Substitutions in a minibinder against a Cohnella LytTr protein

The target was a LytTr DNA-binding domain-containing protein from Cohnella.

Target sequence: MQLTVTRDIEGKSGISNLPVRDILFLQSDLTSKWIAVHTLDDQFYIPGTLIYWTEALKQGGYQFEKVDRNIVVHVPRICKMDRIFVKAYFEIETTSQSKSITLSQKHFKLLDKQLRGVQGIVYI

Starting binder sequence: MAEYILKRIKRSQAEQGYNKLKDAGYNVRLEKKGDKYIIYDNDDEDAQDKAYDDLSIFMFELLSQ

A model of the two together, with the target as the first chain:
């Protein structure tokens, strides 16, 4: 399934189609009417609320979970969990340029439990 | 204590967001810092998550008018 997105909040870049499988996480803020849609190398935008899109994606059969007040992660895309800095990464070989998310302690614990037994996730 | 940052909005809009949370029973206060407003939430983490979700829905509706 694909998501209709733009590269800017004004829509001047035009419409693109983004495969849901490429989405790493969604991020919002309280006074913006747009949601940032993060992929490995890029960032796109959709209108609406984080709550709306999280529910829509879950009902579409995708595993998206809230991990902070303003961050929803695509769980199958997680490759690495950092217990010290409470972060998740989407690549096994990470650099300072690699995308990451910071989780609340509560959500890290819940996600850790959910990922129990999943092969290939690196913990550091 | 959590901080909910409201940028590029009117005082009345920030007050409406604050009142939404206060009237719902959250332990919150509102402060202006420079060109932005901050709602401080002194509730536990579970209540903070719910308060943030409630606020985000309210602000989206308010700013869409």
């Amino acid at each position: 399934m694909q998501l209709t997105v733009t590269r800017d909040i004004e829509g001047k870049s035009g419409i693109s189609n983004l495969p849901v499988r490429d989405i790493l996480f969604l991020q919002s803020d309280l006074t913006s009417k747009w949601i940032a849609v993060h992929t490995l190398d890029d960032q796109f935008y959709i209108p609406g609320t984080l709550i709306y899109w999280t529910e829509a994606l879950k009902q579409g059969g995708y595993q998206f979970e809230k991990v902070d007040r303003n961050i929803v992660v695509h769980v199958p895309r997680i490759c690495k969990m950092d217990r010290i800095f409470v972060k998740a990464y989407f690549e096994i070989e990470t650099t300072s340029q690699s995308k990451s998310i910071t989780l609340s302690q509560k959500h890290f614990k819940l996600l850790d439990k959910q990922l129990r037994g999943v092969q290939g996730i690196v913990y550091i | 204590m959590a901080e909910y940052i409201l940028k590029r909005i009117k005082r009345s809009q920030a007050e409406q967001g604050y009142n939404k949370l206060k009237d719902a029973g959250y332990n919150v206060r509102l402060e202006k810092k420079g060109d932005k407003y901050i709602i401080y939430d002194n509730d536990d983490e579970d209540a903070q998550d719910k308060a943030y979700d409630d606020l985000s829905i309210f602000m989206f509706e308010l700013l869409s008018q």

All structures and outcomes described here were computed predictions, untested by experiment.

The first trial combined E45N and L55I in the binder's second helix, and the mutant looked like a step backward in predicted binding. Glu45 had rested against target Lys106, whereas the shorter, neutral Asn45 found no steady partner. Ile55 still touched target Leu30, as the leucine had. Losing an acid beside a lysine may have outweighed new hydrogen bonds elsewhere, to target Arg69 and Lys33. The starting design remained the parent sequence.

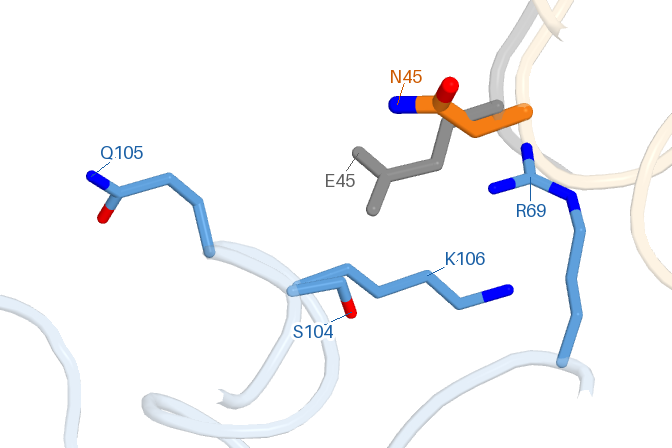
E45N near target Arg69, Ser104 and Lys106, with the old side chain gray, the new one orange and target residues blue. Throughout, dashed lines are the polar contacts of just the one model drawn; the discussion ignores those that don't recur across predictions.

With Y4H in place in the first strand, predicted binding was stronger than for the parent sequence. Tyr4 had simply leaned on target Arg69. His4 kept that contact and added a hydrogen bond, and the backbone of binder Glu3 bonded to the same arginine. The smaller ring, whose nitrogen can accept a hydrogen bond, probably suited the guanidinium group better. Y4H was carried forward.

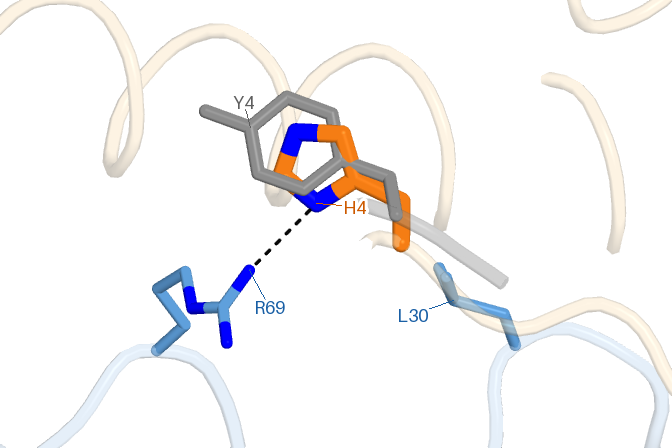
Y4H beside target Leu30 and Arg69.

For E3D with Q48E, the predicted outcome was essentially unchanged affinity. Binder position 3 held target Arg69 through its backbone, which aspartate could supply as well as glutamate. In the second helix, Gln48 had only grazed that arginine, and Glu48 made no lasting contact despite its complementary charge. Neither substitution was kept.

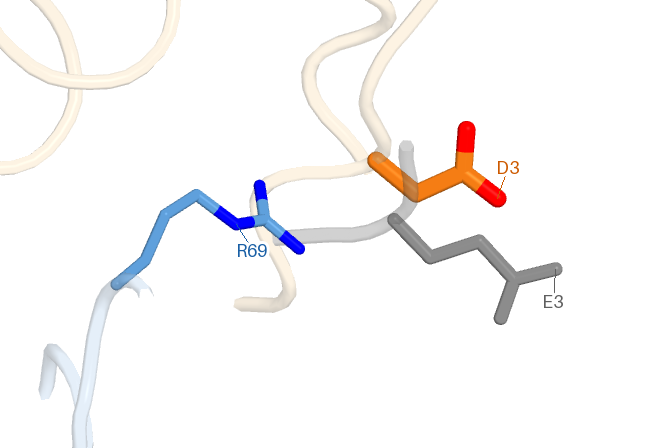
E3D beside target Arg69.

Judged against the parent sequence, D49E with S56Q, both in the second helix, improved predicted binding. Glu49 retained the aspartate's salt bridge to target Lys106, reached target Arg69 and His107, and hydrogen-bonded to the histidine. Ser56 had scarcely met target Leu30 and Ile51, while Gln56 lay against target Leu30 and Thr49 and bonded to the backbone of Leu50. Extra reach plausibly helped at both sites, and both substitutions entered the parent sequence.

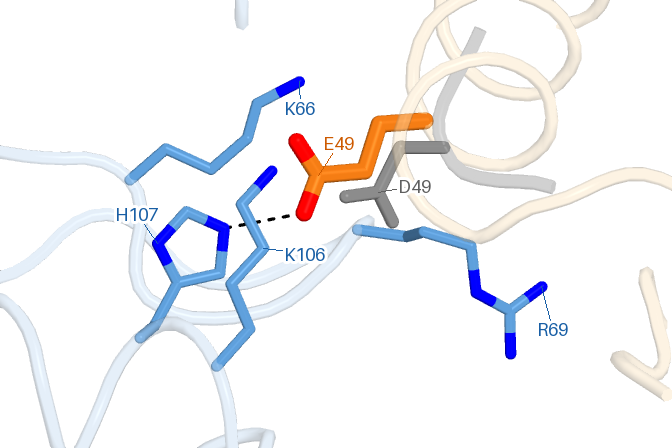
D49E among target Lys66, Arg69, Lys106 and His107.

Pairing E3K with the reversion E49D was predicted to leave the binder holding the target less tightly. Lys3 preserved the backbone bond to target Arg69. Asp49 still bonded to target His107 but lost the Lys106 salt bridge and the Arg69 contact. This suggested that length mattered at position 49, although a new positive charge near the arginine could also have hurt. The pair was dropped.

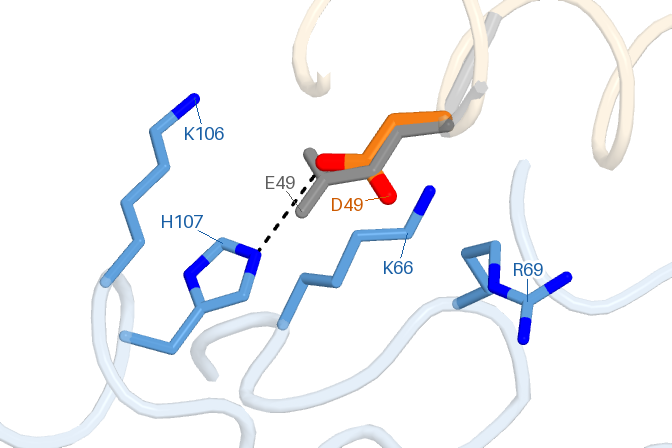
E49D among target Lys66, Arg69, Lys106 and His107.

The E49I mutant looked like a large step backward in predicted affinity and was discarded. It could not be placed reliably on the target, so its contacts were unknown. A branched hydrocarbon could not, however, reproduce the glutamate's salt bridge to target Lys106 or its hydrogen bond to His107.

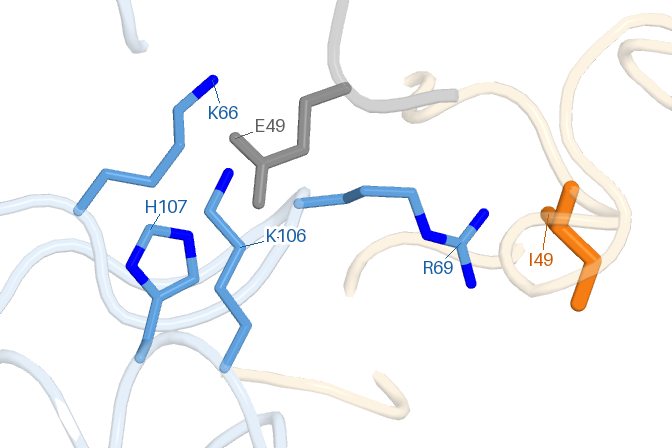
E49I laid onto the parent sequence's pose, near target Lys66, Arg69, Lys106 and His107.

With I5W and Q56V in place, modelled binding was far weaker, and neither was kept. In the first strand, Trp5 only brushed target Leu30, as Ile5 had. Val56 touched target Leu30, Thr49 and Ile51, but its side chain could not bond to the Leu50 backbone. Binder Glu45 and Tyr52 lost hydrogen bonds to target Ser104 and Ser28, and binder Glu49 left target Arg69. New bonds to the target loop from Thr31 to Lys33 apparently did not compensate.

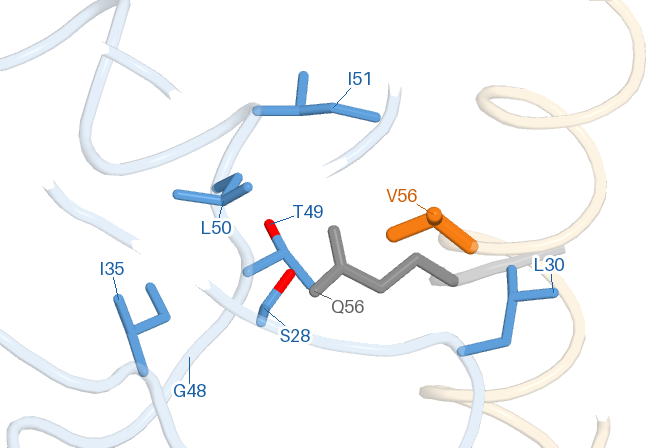
Q56V near target Leu30, Thr49, Leu50 and Ile51.

For I5K alone, the prediction was no real change in affinity, and the parent sequence stood. Both side chains made only glancing contact with target Leu30, which probably explained why exchanging a hydrocarbon for a charge mattered so little.

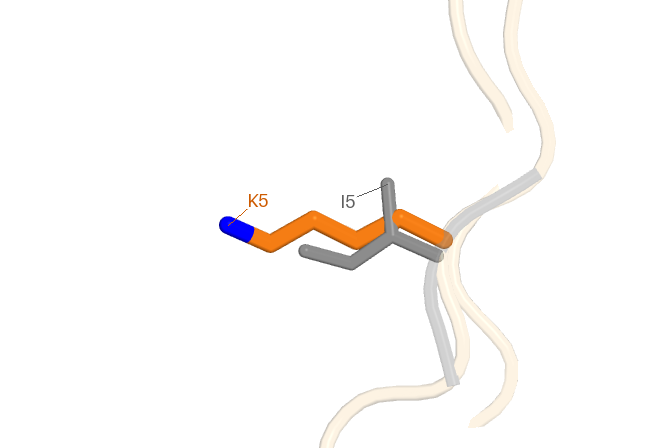
I5K, with no target residue close enough to be drawn.

Compared with the parent sequence, L6A with L63I greatly diminished predicted binding. Leu6, in the first strand, had covered target Leu30 and Thr31, whereas Ala6 hardly reached Thr31. Near the end of the second helix, Ile63 kept target Thr31 but gave up Lys33. Binder Glu49 also lost touch with target Arg69. Thinner packing around the target loop was a likely cause, and both leucines stayed.

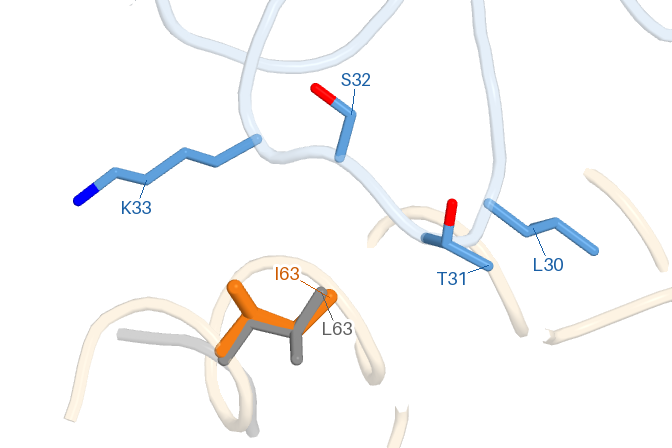
L63I beside target Leu30, Thr31, Ser32 and Lys33.

Together, E45F and Y52N in the second helix were expected to leave the binder attached about as tightly as before. Phe45 stayed against target Lys106 without the Ser104 hydrogen bond. Tyr52 had bonded to target Ser28 and touched Leu30, Arg69 and Asn70, while Asn52 kept only Arg69. Binder His4 and Glu49 lost that arginine. New hydrogen bonds from binder Arg8 to target Thr31 and Ser32, and a salt bridge from binder Glu49 to target Lys66, may have offset the losses. The pair was not adopted.

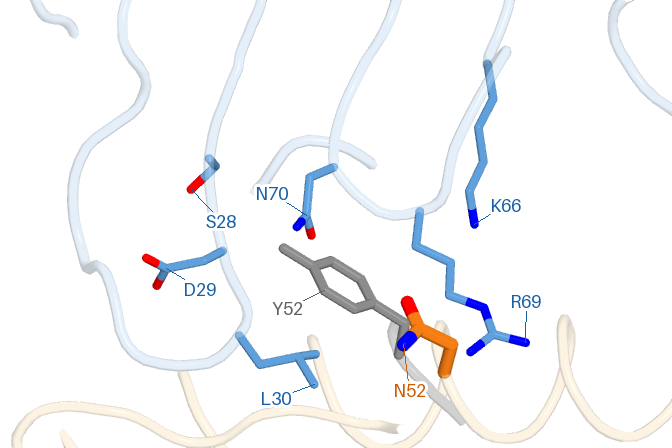
Y52N among target Ser28, Leu30, Lys66, Arg69 and Asn70.

The E49L mutant looked like a major setback in predicted binding and was set aside. Leu49 still lay against target Arg69 and His107, but it had neither the salt bridge to Lys106 nor the hydrogen bond to His107. Filling the space seemed insufficient in this basic patch.

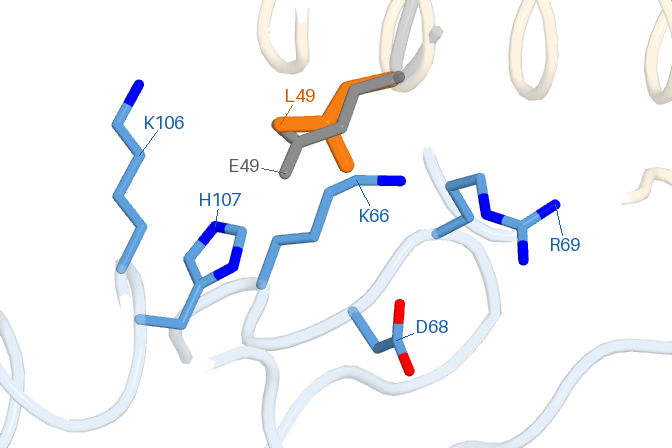
E49L among target Lys66, Arg69, Lys106 and His107.

With E3R and Y52K in place, computed binding was far weaker than for the parent sequence, which was retained. No dependable pose emerged, so contacts could not explain the result. Both original residues had engaged target Arg69, and positive charges there might have been repelled by it.

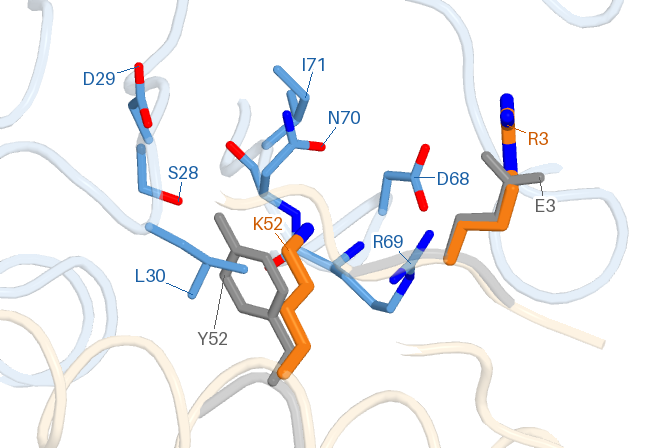
Y52K and E3R laid onto the parent sequence's pose, near target Ser28, Leu30, Arg69 and Asn70.

For Q56N with M59F, the predicted outcome was a gain of affinity. Asn56 gave up target Leu30 but kept the Thr49 contact and the bond to the Leu50 backbone. A helical turn away, Phe59 settled against target Leu30 and Thr31, where Met59 had only skimmed Leu30. Binder His4 also reached that leucine. The aromatic ring may have improved packing while the shorter amide preserved the polar link, though neither was tested alone. Both were carried forward.

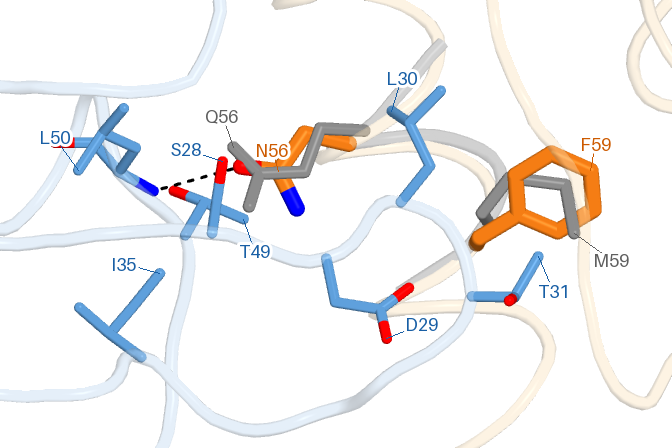
Q56N and M59F near target Leu30, Thr31, Thr49 and Leu50.

Judged against this new parent sequence, E3M with D53E reduced predicted binding. Met3 maintained the backbone bond to target Arg69. In the second helix, Glu53 still touched target Ile51 but lacked the salt bridge that Asp53 had made with target Lys66. The longer acid may have placed its charge less well, and the pair was dropped.

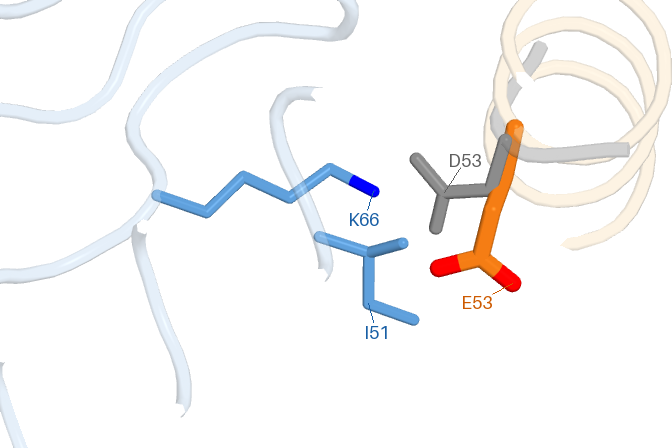
D53E beside target Ile51 and Lys66.

The combination of E3D and E45M was predicted to leave the binder far less tightly bound. This time Asp3 lost the backbone bond to target Arg69. Met45 barely reached target Ser104, where the glutamate had bonded to it and rested on Lys106. Binder His4 also lost target Leu30, and binder Leu6 and Lys7 lost target Thr31, suggesting that the first strand and its loop had shifted. Neither substitution was kept.

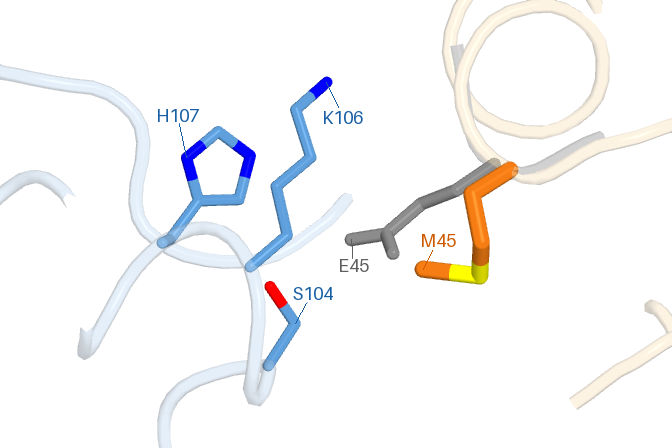
E45M near target Ser104, Lys106 and His107.

The mutant carrying I5V and L55A looked like a large step backward in modelled affinity and was discarded. Position 5 remained peripheral, and Ala55 still touched target Leu30. However, binder His4 lost that leucine and binder Phe59 lost target Thr31. The bulk of Leu55 may have supported its neighbours' packing as well as its own.

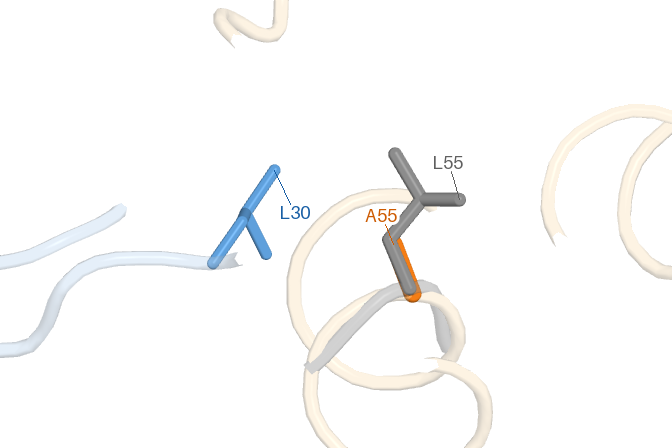
L55A beside target Leu30.

With Y52D in place, predicted binding was far weaker. Asp52 gained a salt bridge to target Lys66 and stayed against Arg69, but surrendered the tyrosine's contacts with target Ser28, Leu30 and Asn70. Binder His4 lost its packing, and binder Glu45 its bond to target Ser104. A new charge pair apparently could not replace the broad ring, so Tyr52 stayed.

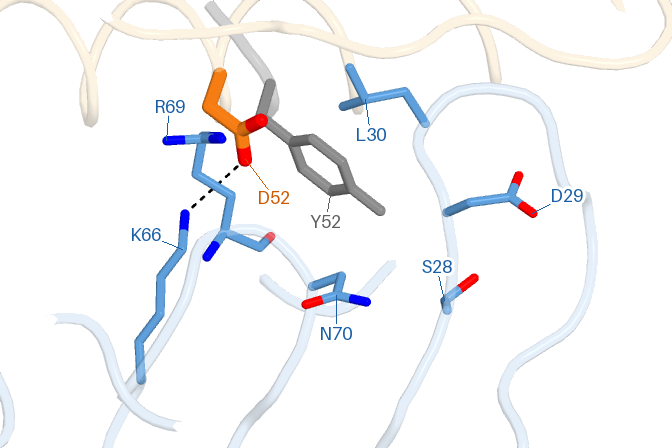
Y52D among target Ser28, Leu30, Lys66, Arg69 and Asn70.

For E45Y, the predicted outcome was a loss of affinity. The contacts did not explain this, since Tyr45 kept the glutamate's target partners, Ser104 and Lys106, and added a hydrogen bond to His107. Removing a negative charge near the lysine was one possible cost. Glu45 was retained.

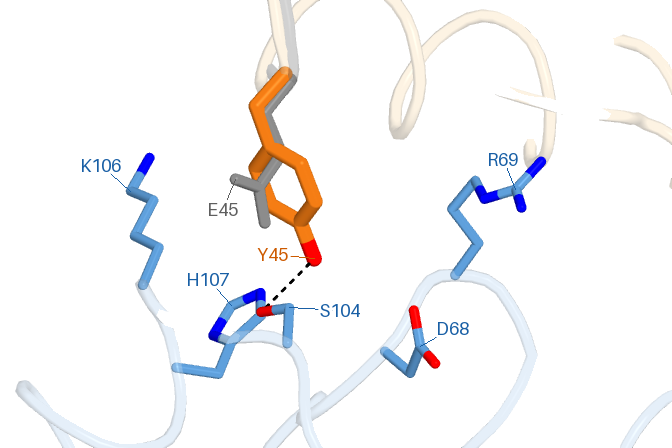
E45Y near target Arg69, Ser104, Lys106 and His107.

Relative to the parent sequence, E3Q with K7R made no appreciable difference to predicted binding. Gln3 and the loop residue Arg7 bonded to target Arg69 and Thr31, respectively, through the backbone as before, which probably left their side chains little role. Neither was adopted.

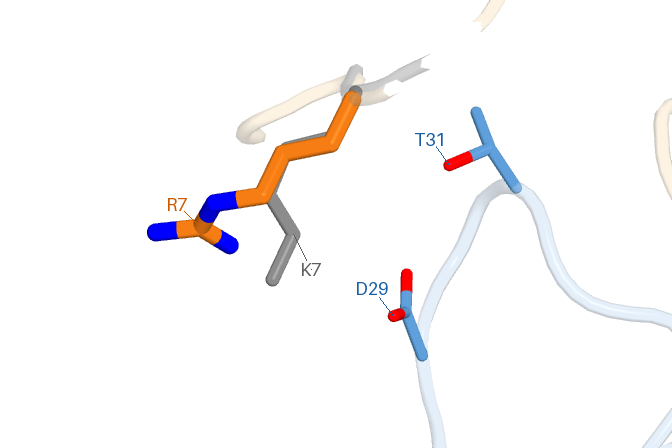
K7R beside target Asp29 and Thr31.

The best design overall came from the thirteenth trial and differed from the start by Y4H, D49E, S56N and M59F. Its predicted binding was far better than that of the starting design, and its interface was modelled with confidence.

Final binder sequence: MAEHILKRIKRSQAEQGYNKLKDAGYNVRLEKKGDKYIIYDNDDEDAQEKAYDDLNIFFFELLSQ

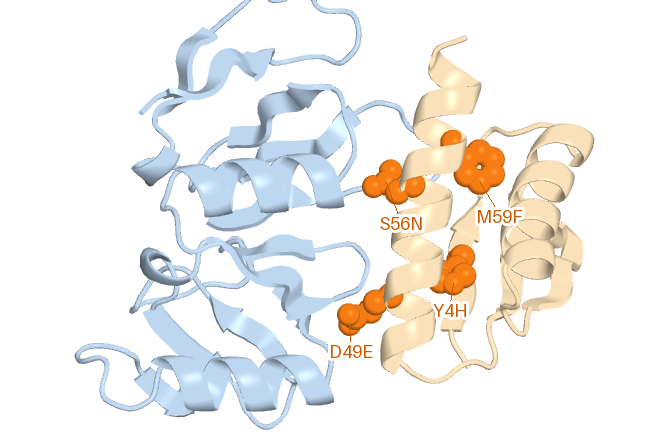
The whole final complex, with the target pale blue, the binder pale orange and side chains that differ from the start as orange spheres.

The predictions favored a binder that surrounded target Leu30 and Thr31 with substantial nonpolar side chains, supplied by Leu6, Ile9, Leu55, Phe59 and Leu63. Binder Ile57 and Phe60 extended this surface to target Ile51 and Thr49. Both pairs that cut a leucine to alanine fared much worse. At binder position 56, the favored side chain was an amide able to bond to the backbone of target Leu50.

Around target Arg69, the predictions favored histidine at binder position 4 and tyrosine at 52. Charged replacements at 52 fared poorly, although asparagine was tolerated alongside E45F. The target's basic surface called for acids at binder positions 45, 46, 49 and 53, apparently with the longer glutamate at 49 and the shorter aspartate at 53. In the final model, Glu49 engaged target Arg69 and His107, while the salt bridge to target Lys106 came from Asp46.

Binder positions 3 and 7, which bonded through the backbone, and the peripheral position 5 accepted some changes without benefit. The predictions argued most clearly against nonpolar residues at 49, and against assuming that an added contact, such as those of Asp52 or Tyr45, meant tighter binding.